Fitting a minibinder to the UPF0102 protein GXZ75_09325

The chemical problem at this site is that oily and charged groups lie side by side. The target, UPF0102 protein GXZ75_09325 from Clostridia, presents a helical stretch where leucine, methionine and valine sit among arginines and a glutamine. Nearby loops add phenylalanines, further charges and backbone groups that can form hydrogen bonds. A binder has to cover the nonpolar surface without stranding polar groups away from water.

The target sequence is: MTFTRLATGKKGEDEAVKELLRRGYHIITRNYRCRFGEIDIIGEKNHQLVFIEVKTRTTLAFGLPQENVNYRKQTKIRRVAQMYLVETRQFHRDISFCVVAVQLNREGKIINIEVIEEAF

We start from this helical minibinder of 77 residues: QLSPAELKELYRQGKNIINALIYLLDDPEVIKRALDALKEIAQGNKRMQEVARQAEEAVKNKDKEALERIAAWLAQQ

Computed backbone of the complex, before any changes:
Amino acid sequence: MTFTRLATGKKGEDEAVKELLRRGYHIITRNYRCRFGEIDIIGEKNHQLVFIEVKTRTTLAFGLPQENVNYRKQTKIRRVAQMYLVETRQFHRDISFCVVAVQLNREGKIINIEVIEEAF
Amino acid sequence: QLSPAELKELYRQGKNIINALIYLLDDPEVIKRALDALKEIAQGNKRMQEVARQAEEAVKNKDKEALERIAAWLAQQ
Repeated sequence: MTFTRLATGKKGEDEAVKELLRRGYHIITRNYRCRFGEIDIIGEKNHQLVFIEVKTRTTLAFGLPQENVNYRKQTKIRRVAQMYLVETRQFHRDISFCVVAVQLNREGKIINIEVIEEAF
Repeated sequence: QLSPAELKELYRQGKNIINALIYLLDDPEVIKRALDALKEIAQGNKRMQEVARQAEEAVKNKDKEALERIAAWLAQQ
């Protein structure tokens, strides 16, 4: 179970990166962490810094393929993003927040990927 | 004299710095770095110097709502 969950999460993130690249994003870093939390992917498109959360599902049994990021998680992501701007001195950058929803079947095959720009 | 594009960039920088204050108000080192950055970009611009003074007072008073009002004003410019 633990190995399968970790492998599913890594697979979902890898597939998110592939889709972002196809859509013209440049990937700056993955798995950025600071004392306030973490962000899965930091990228850019059209000179905008984009802070990206990846949500991976193995089965679409009862819900929609995308899930809203709750307020506490949104706040955490915003704090980490602000720390990134402080540490890199990039206050001049326009920023946005994106969610990539990845759905895999039980064999790890992509069923669906949705990129939700300006998600919050 | 700043061009319209340069002024828009100045206000964007100000907005991002005020947001850092809003979200990271519990970290004294981040507060110092953000206020220093705000004072730096405000040099030569009276409007931004007033923003910096208001932001510093809001931080001293732990007045997050004042910071939010400043950020909203900057976003509308």

Every structure here is a computer model, and every effect on binding is predicted rather than measured. Each candidate makes one swap in the binder and is compared with the parent, the best design up to that point.

Candidate 1. We begin with N16T, in the binder's first helix. N16 rests against target L85 and F91 and hydrogen-bonds to the backbone of F91 and R93. As a result of the swap, predicted affinity falls sharply. The model cannot place this binder with confidence. Threonine is shorter and lacks the amide, so it probably cannot reach the same backbone groups. We keep N16.

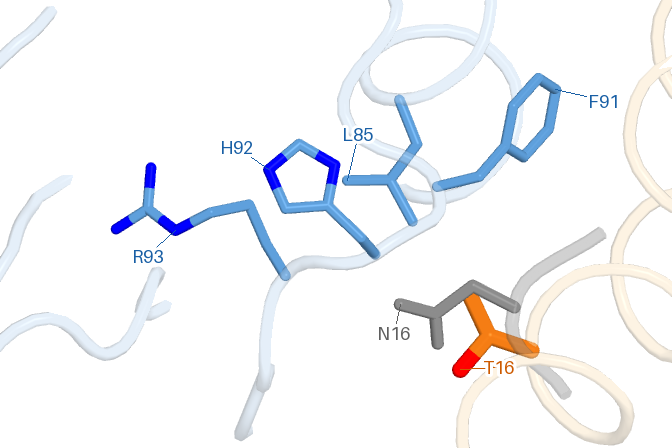
N16T beside target L85, F91, H92 and R93, with the old side chain in gray, the new one in orange and target residues in blue. The close-ups each come from a single predicted structure, whose polar contacts are dashed; only those that persist from model to model count as bonds in the text.

Candidate 2. E65A removes a charge from the fourth helix, where the glutamate has no consistent contact with the target. Evaluated for its predicted effect on binding, the swap is neutral. Alanine makes no steady contact either, so the position seems to lie outside the interface. The parent stands.

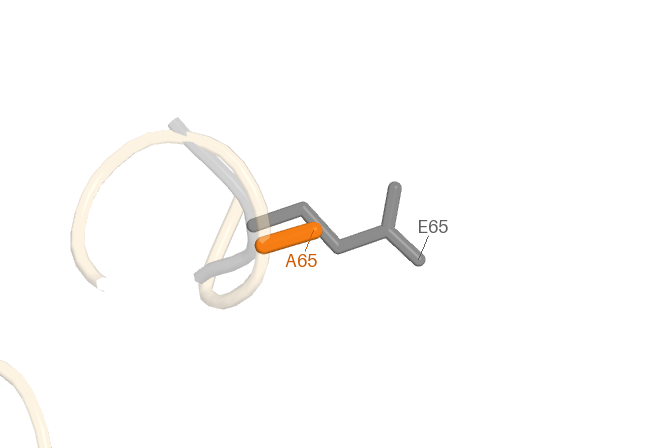
E65A, with no target residue near enough to be drawn.

Candidate 3. A20I is in the first helix, where alanine contributes a backbone hydrogen bond to target Q82. The predicted effect on binding, judged against the parent, is an improvement. Isoleucine gives up that bond but meets target L85, V86 and F91, plausibly filling a nonpolar space that alanine leaves open. Binder N16 also trades its L85 and F91 contacts for hydrogen bonds to target D94 and the H92 backbone. This becomes the parent.

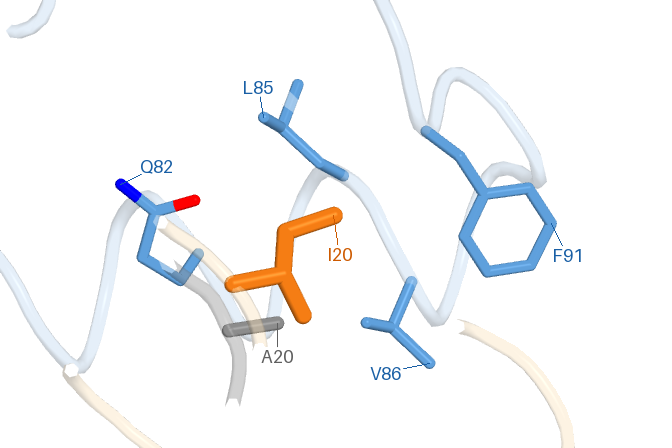
A20I among target Q82, L85, V86 and F91.

Candidate 4. A34H is in the second helix, where alanine only grazes target F91. With this swap, predicted affinity drops steeply. No reliable binding arrangement emerges, so there are no new contacts to read. A bulky, polar ring may simply not fit where a methyl group does. A34 stays.

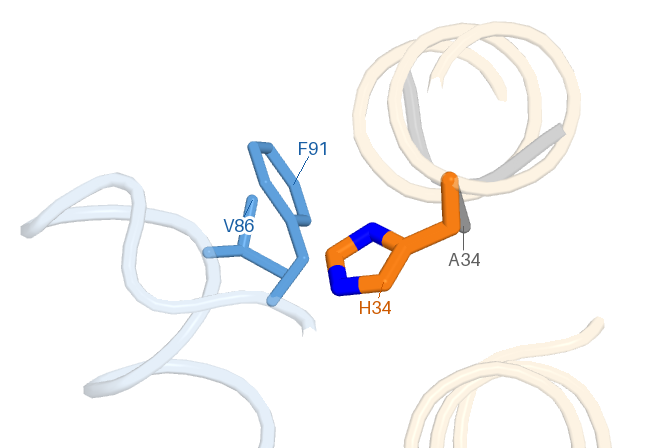
A34H laid onto the parent's pose, near target V86 and F91.

Candidate 5. Y23T changes a first-helix tyrosine that lies along target R78, R79 and Q82, with its backbone hydrogen-bonded to R79. When we evaluate predicted binding, the call is favorable. Threonine keeps all those partners, while binder L24, D27 and R33 pick up contacts with target R79, F36 and V86, respectively. The smaller side chain may let its neighbors settle closer. We carry T23 forward alongside I20.

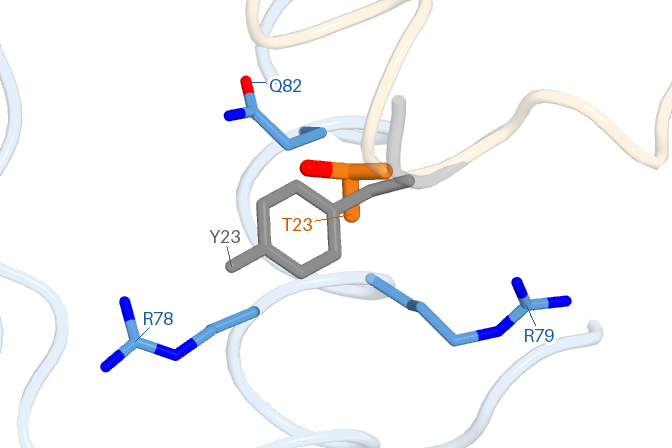
Y23T next to target R78, R79 and Q82.

Candidate 6. V30A trims a second-helix valine that touches target M83 and V86. Judged against the parent, the computed effect on binding is an improvement. Alanine retains only V86. Binder I20 and R33 lose, respectively, a contact and a backbone hydrogen bond with target V86, and binder D27 leaves target F36. These losses do not explain the gain, though alanine's preference for helices could contribute. A30 joins I20 and T23 in the parent.

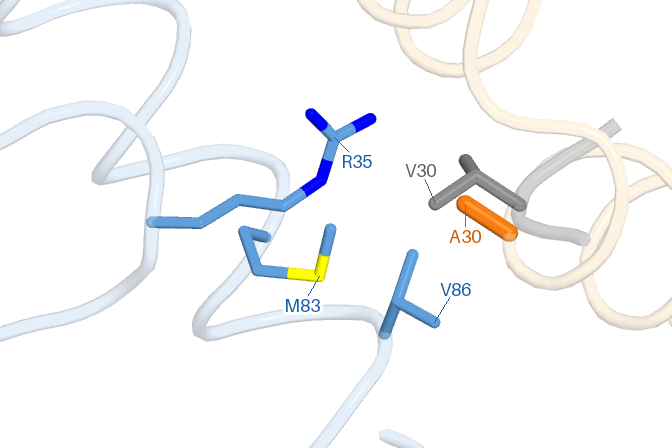
V30A with target R35, M83 and V86.

Candidate 7. D26W lies in the loop after the first helix, where aspartate forms a salt bridge with target R79. As a result of the swap, expected affinity decreases. Tryptophan finds no steady partner, and binder T23 loses its backbone hydrogen bond to R79 as well. The negative charge probably holds that flexible arginine where both residues can use it. We retain D26.

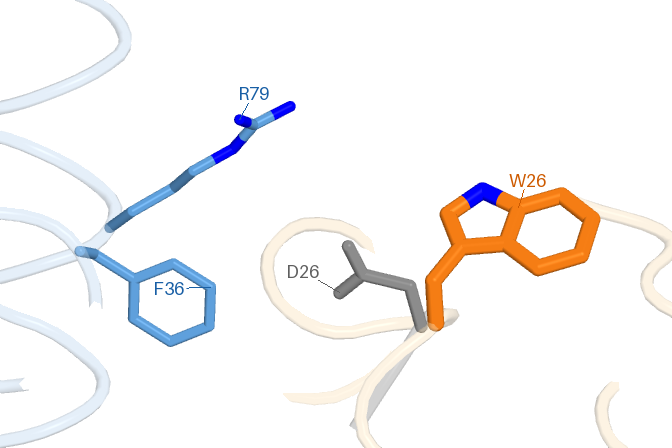
D26W near target F36 and R79.

Candidate 8. Q13L replaces a first-helix glutamine that leans on target H92. Evaluated for modelled binding, the swap is unfavorable. Leucine touches both F91 and H92, and binder R12 gains a hydrogen bond to the H92 backbone. However, binder N16 loses its bonds to the backbone of target H92 and R93, bonding to F91 instead. That disruption may cost more than the added nonpolar contact returns. Q13 remains.

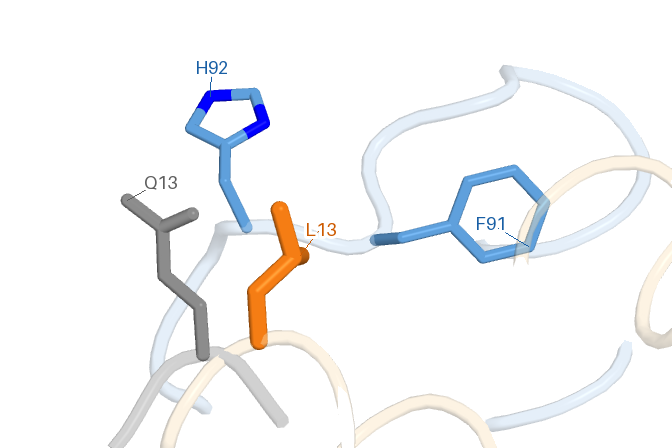
Q13L against target F91 and H92.

Candidate 9. N19K puts a positive charge in the first helix, where asparagine just brushes target Q82. The predicted effect on binding, relative to the parent, is neutral. Lysine makes the same glancing contact, suggesting that either polar side chain can stay largely in water here. The parent is unchanged.

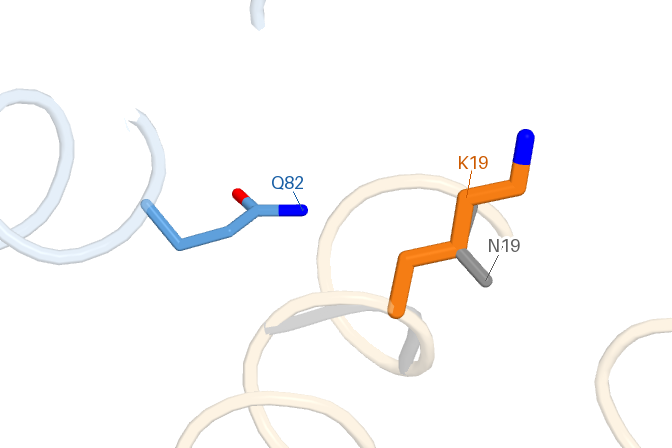
N19K beside target Q82.

Candidate 10. R33W changes a second-helix arginine that lies across target V86 and F91. With this swap, computed affinity decreases by a large margin. Tryptophan keeps both partners and adds target R89, but binder I20 loses target L85, and binder N16 loses its hold on target H92. The rigid ring may push the first helix out of its fit. We keep R33.

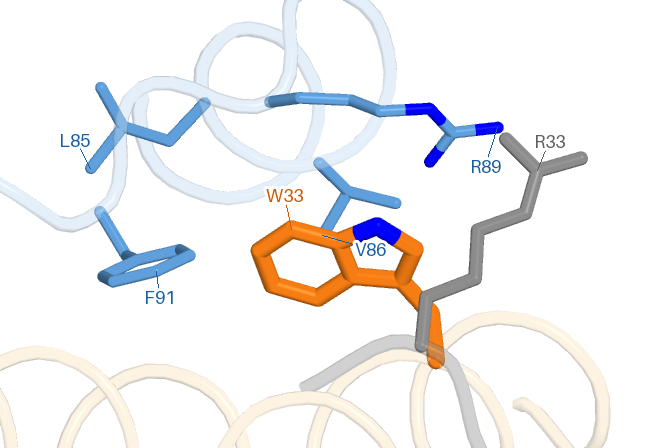
R33W among target L85, V86, R89 and F91.

Candidate 11. T23Y restores the starting tyrosine, now in a binder carrying A30. In this parent, T23 touches target R79 and Q82 and makes the backbone hydrogen bond to R79. On predicted binding, the call is neutral. Tyrosine preserves these contacts and adds target R78, while binder I20 gains target Q82 and V86. Threonine's earlier advantage may therefore depend on the residue at binder position 30, and we cannot claim that smaller is always better here. T23 stays.

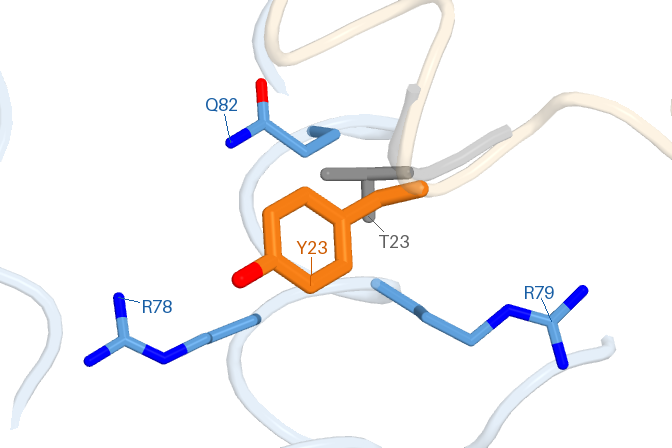
T23Y alongside target R78, R79 and Q82.

Candidate 12. R33K exchanges the arginine over target V86 and F91 for another long, positive residue. Against the parent, the expected effect on binding is neutral. Lysine covers the same pair, and binder R12 gains a hydrogen bond to the target H92 backbone. The flexible carbon chain that arginine and lysine share probably does the packing. The parent stands.

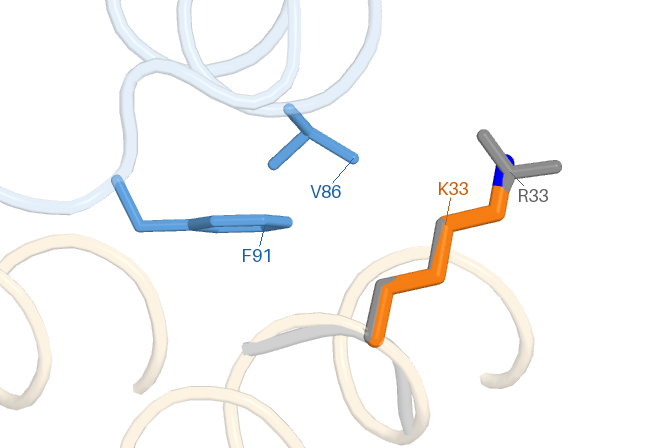
R33K over target V86 and F91.

Candidate 13. A37I enlarges a second-helix alanine that sits against target F91. As a result, predicted affinity falls a long way. Isoleucine touches F91 and reaches target R89, but binder R33 no longer contacts F91, and binder N16 stops packing against target H92. The branched side chain likely crowds a spot that alanine already fills. We keep A37.

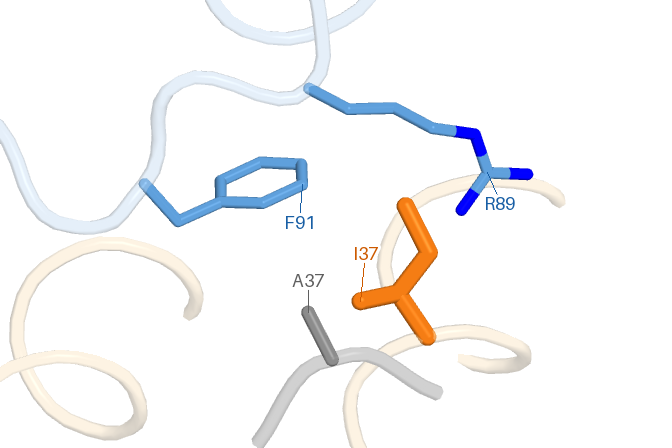
A37I next to target R89 and F91.

Candidate 14. Q13H revisits the glutamine resting on target H92. Evaluated for its computed effect on binding, the swap is neutral. Histidine touches target F91 and H92, just as leucine does. This time, binder N16 keeps its hydrogen bonds, although its packing against H92 is lost. That contrast suggests a polar residue here is more compatible with the N16 bonds. Q13 stays in the parent.

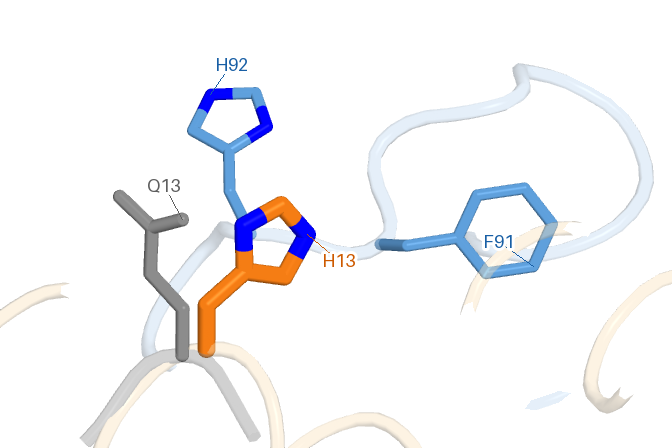
Q13H beside target F91 and H92.

Candidate 15. R33Q removes the charge from the side chain covering target V86 and F91. The modelled effect on binding, judged against the parent, is neutral. Glutamine keeps both contacts, and binder R12 again bonds to the target H92 backbone. Taken with lysine and tryptophan, this suggests that a slim, flexible shape matters more at position 33 than charge. The parent is retained.

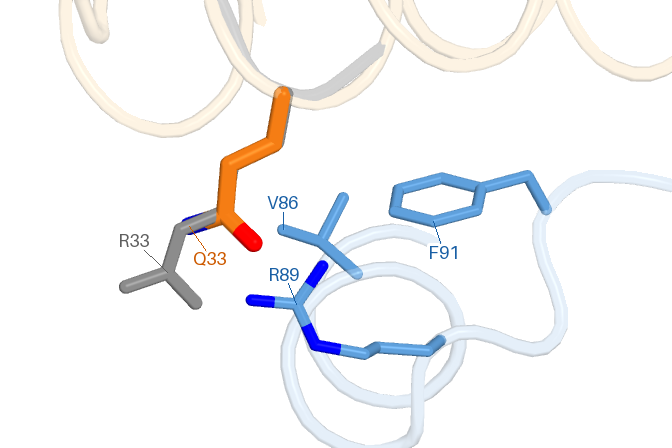
R33Q near target V86, R89 and F91.

Candidate 16. L24M is at the end of the first helix, where leucine nestles among target F36, R79, Q82 and M83. With this swap, expected affinity decreases sharply. Methionine holds only F36 and Q82, and binder T23 loses its backbone hydrogen bond to target R79. Both residues are nonpolar, so leucine's branched shape is probably what suits this hollow. L24 remains.

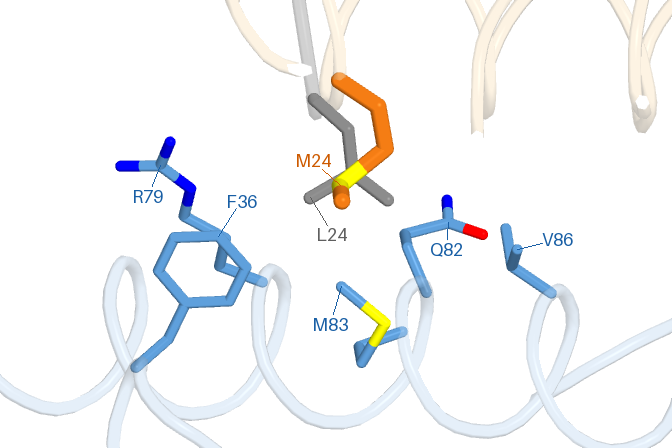
L24M among target F36, R79, Q82, M83 and V86.

Candidate 17. I20F puts an aromatic ring where isoleucine meets target L85 and F91. For predicted binding, the call is strongly unfavorable. The model finds no trustworthy placement for the binder. Since isoleucine outperforms both alanine and phenylalanine, the space seems to call for a medium-sized side chain. We keep I20.

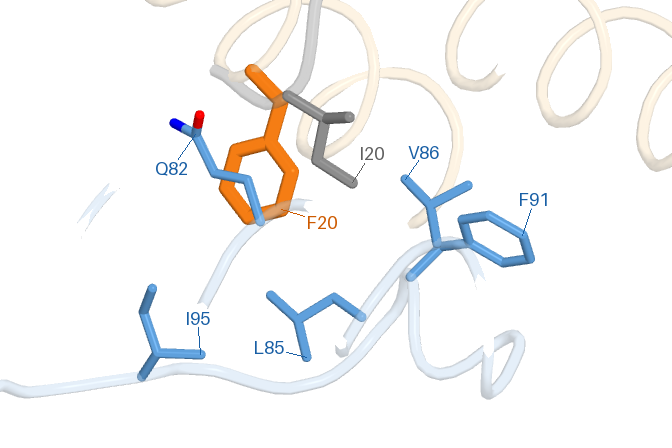
I20F with target Q82, L85, V86, F91 and I95.

The best design overall is candidate 6, carrying A20I, Y23T and V30A. It is predicted to bind far better than the start, and its modelled interface is confident.

Its sequence is: QLSPAELKELYRQGKNIINILITLLDDPEAIKRALDALKEIAQGNKRMQEVARQAEEAVKNKDKEALERIAAWLAQQ

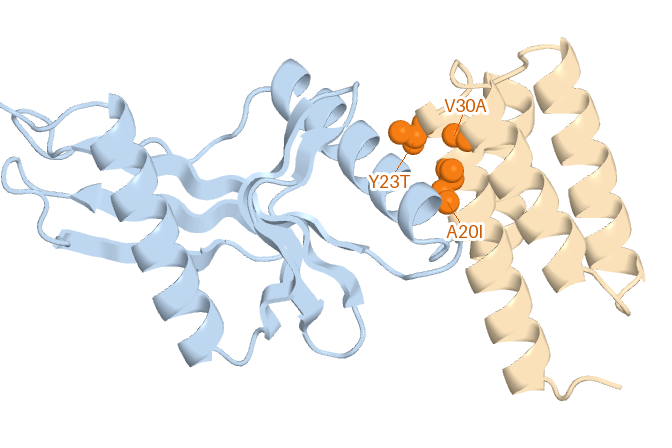
The final complex, with the target in pale blue, the binder in pale orange and side chains that differ from the start as orange spheres.

So what does this target want? The predictions favor a closely fitted nonpolar center: isoleucine at binder position 20 against target L85 and F91, and leucine at 24 among target F36, R79, Q82 and M83. On the binder's second helix, they favor alanine at 30, 34 and 37, and a flexible side chain at 33, whether arginine, lysine or glutamine.

At the edges, they favor specific polar partners. Binder N16 bonds to target D94 and the backbone of H92 and R93, with glutamine or histidine nearby at 13, while binder D26 pairs with target R79. Position 23 bonds to R79 through its backbone and, in the final design, accepts threonine or tyrosine. The model also pairs binder R12 with target D94 and binder D27 with target R35, and sets binder I17 against target F91 and H92, but no swap tests these.

The predictions argue against losing the amide at binder position 16 or the charge at 26, against leucine at 13 or methionine at 24, and against crowding target F91 with a ring at 20, 33 or 34 or a branched side chain at 37.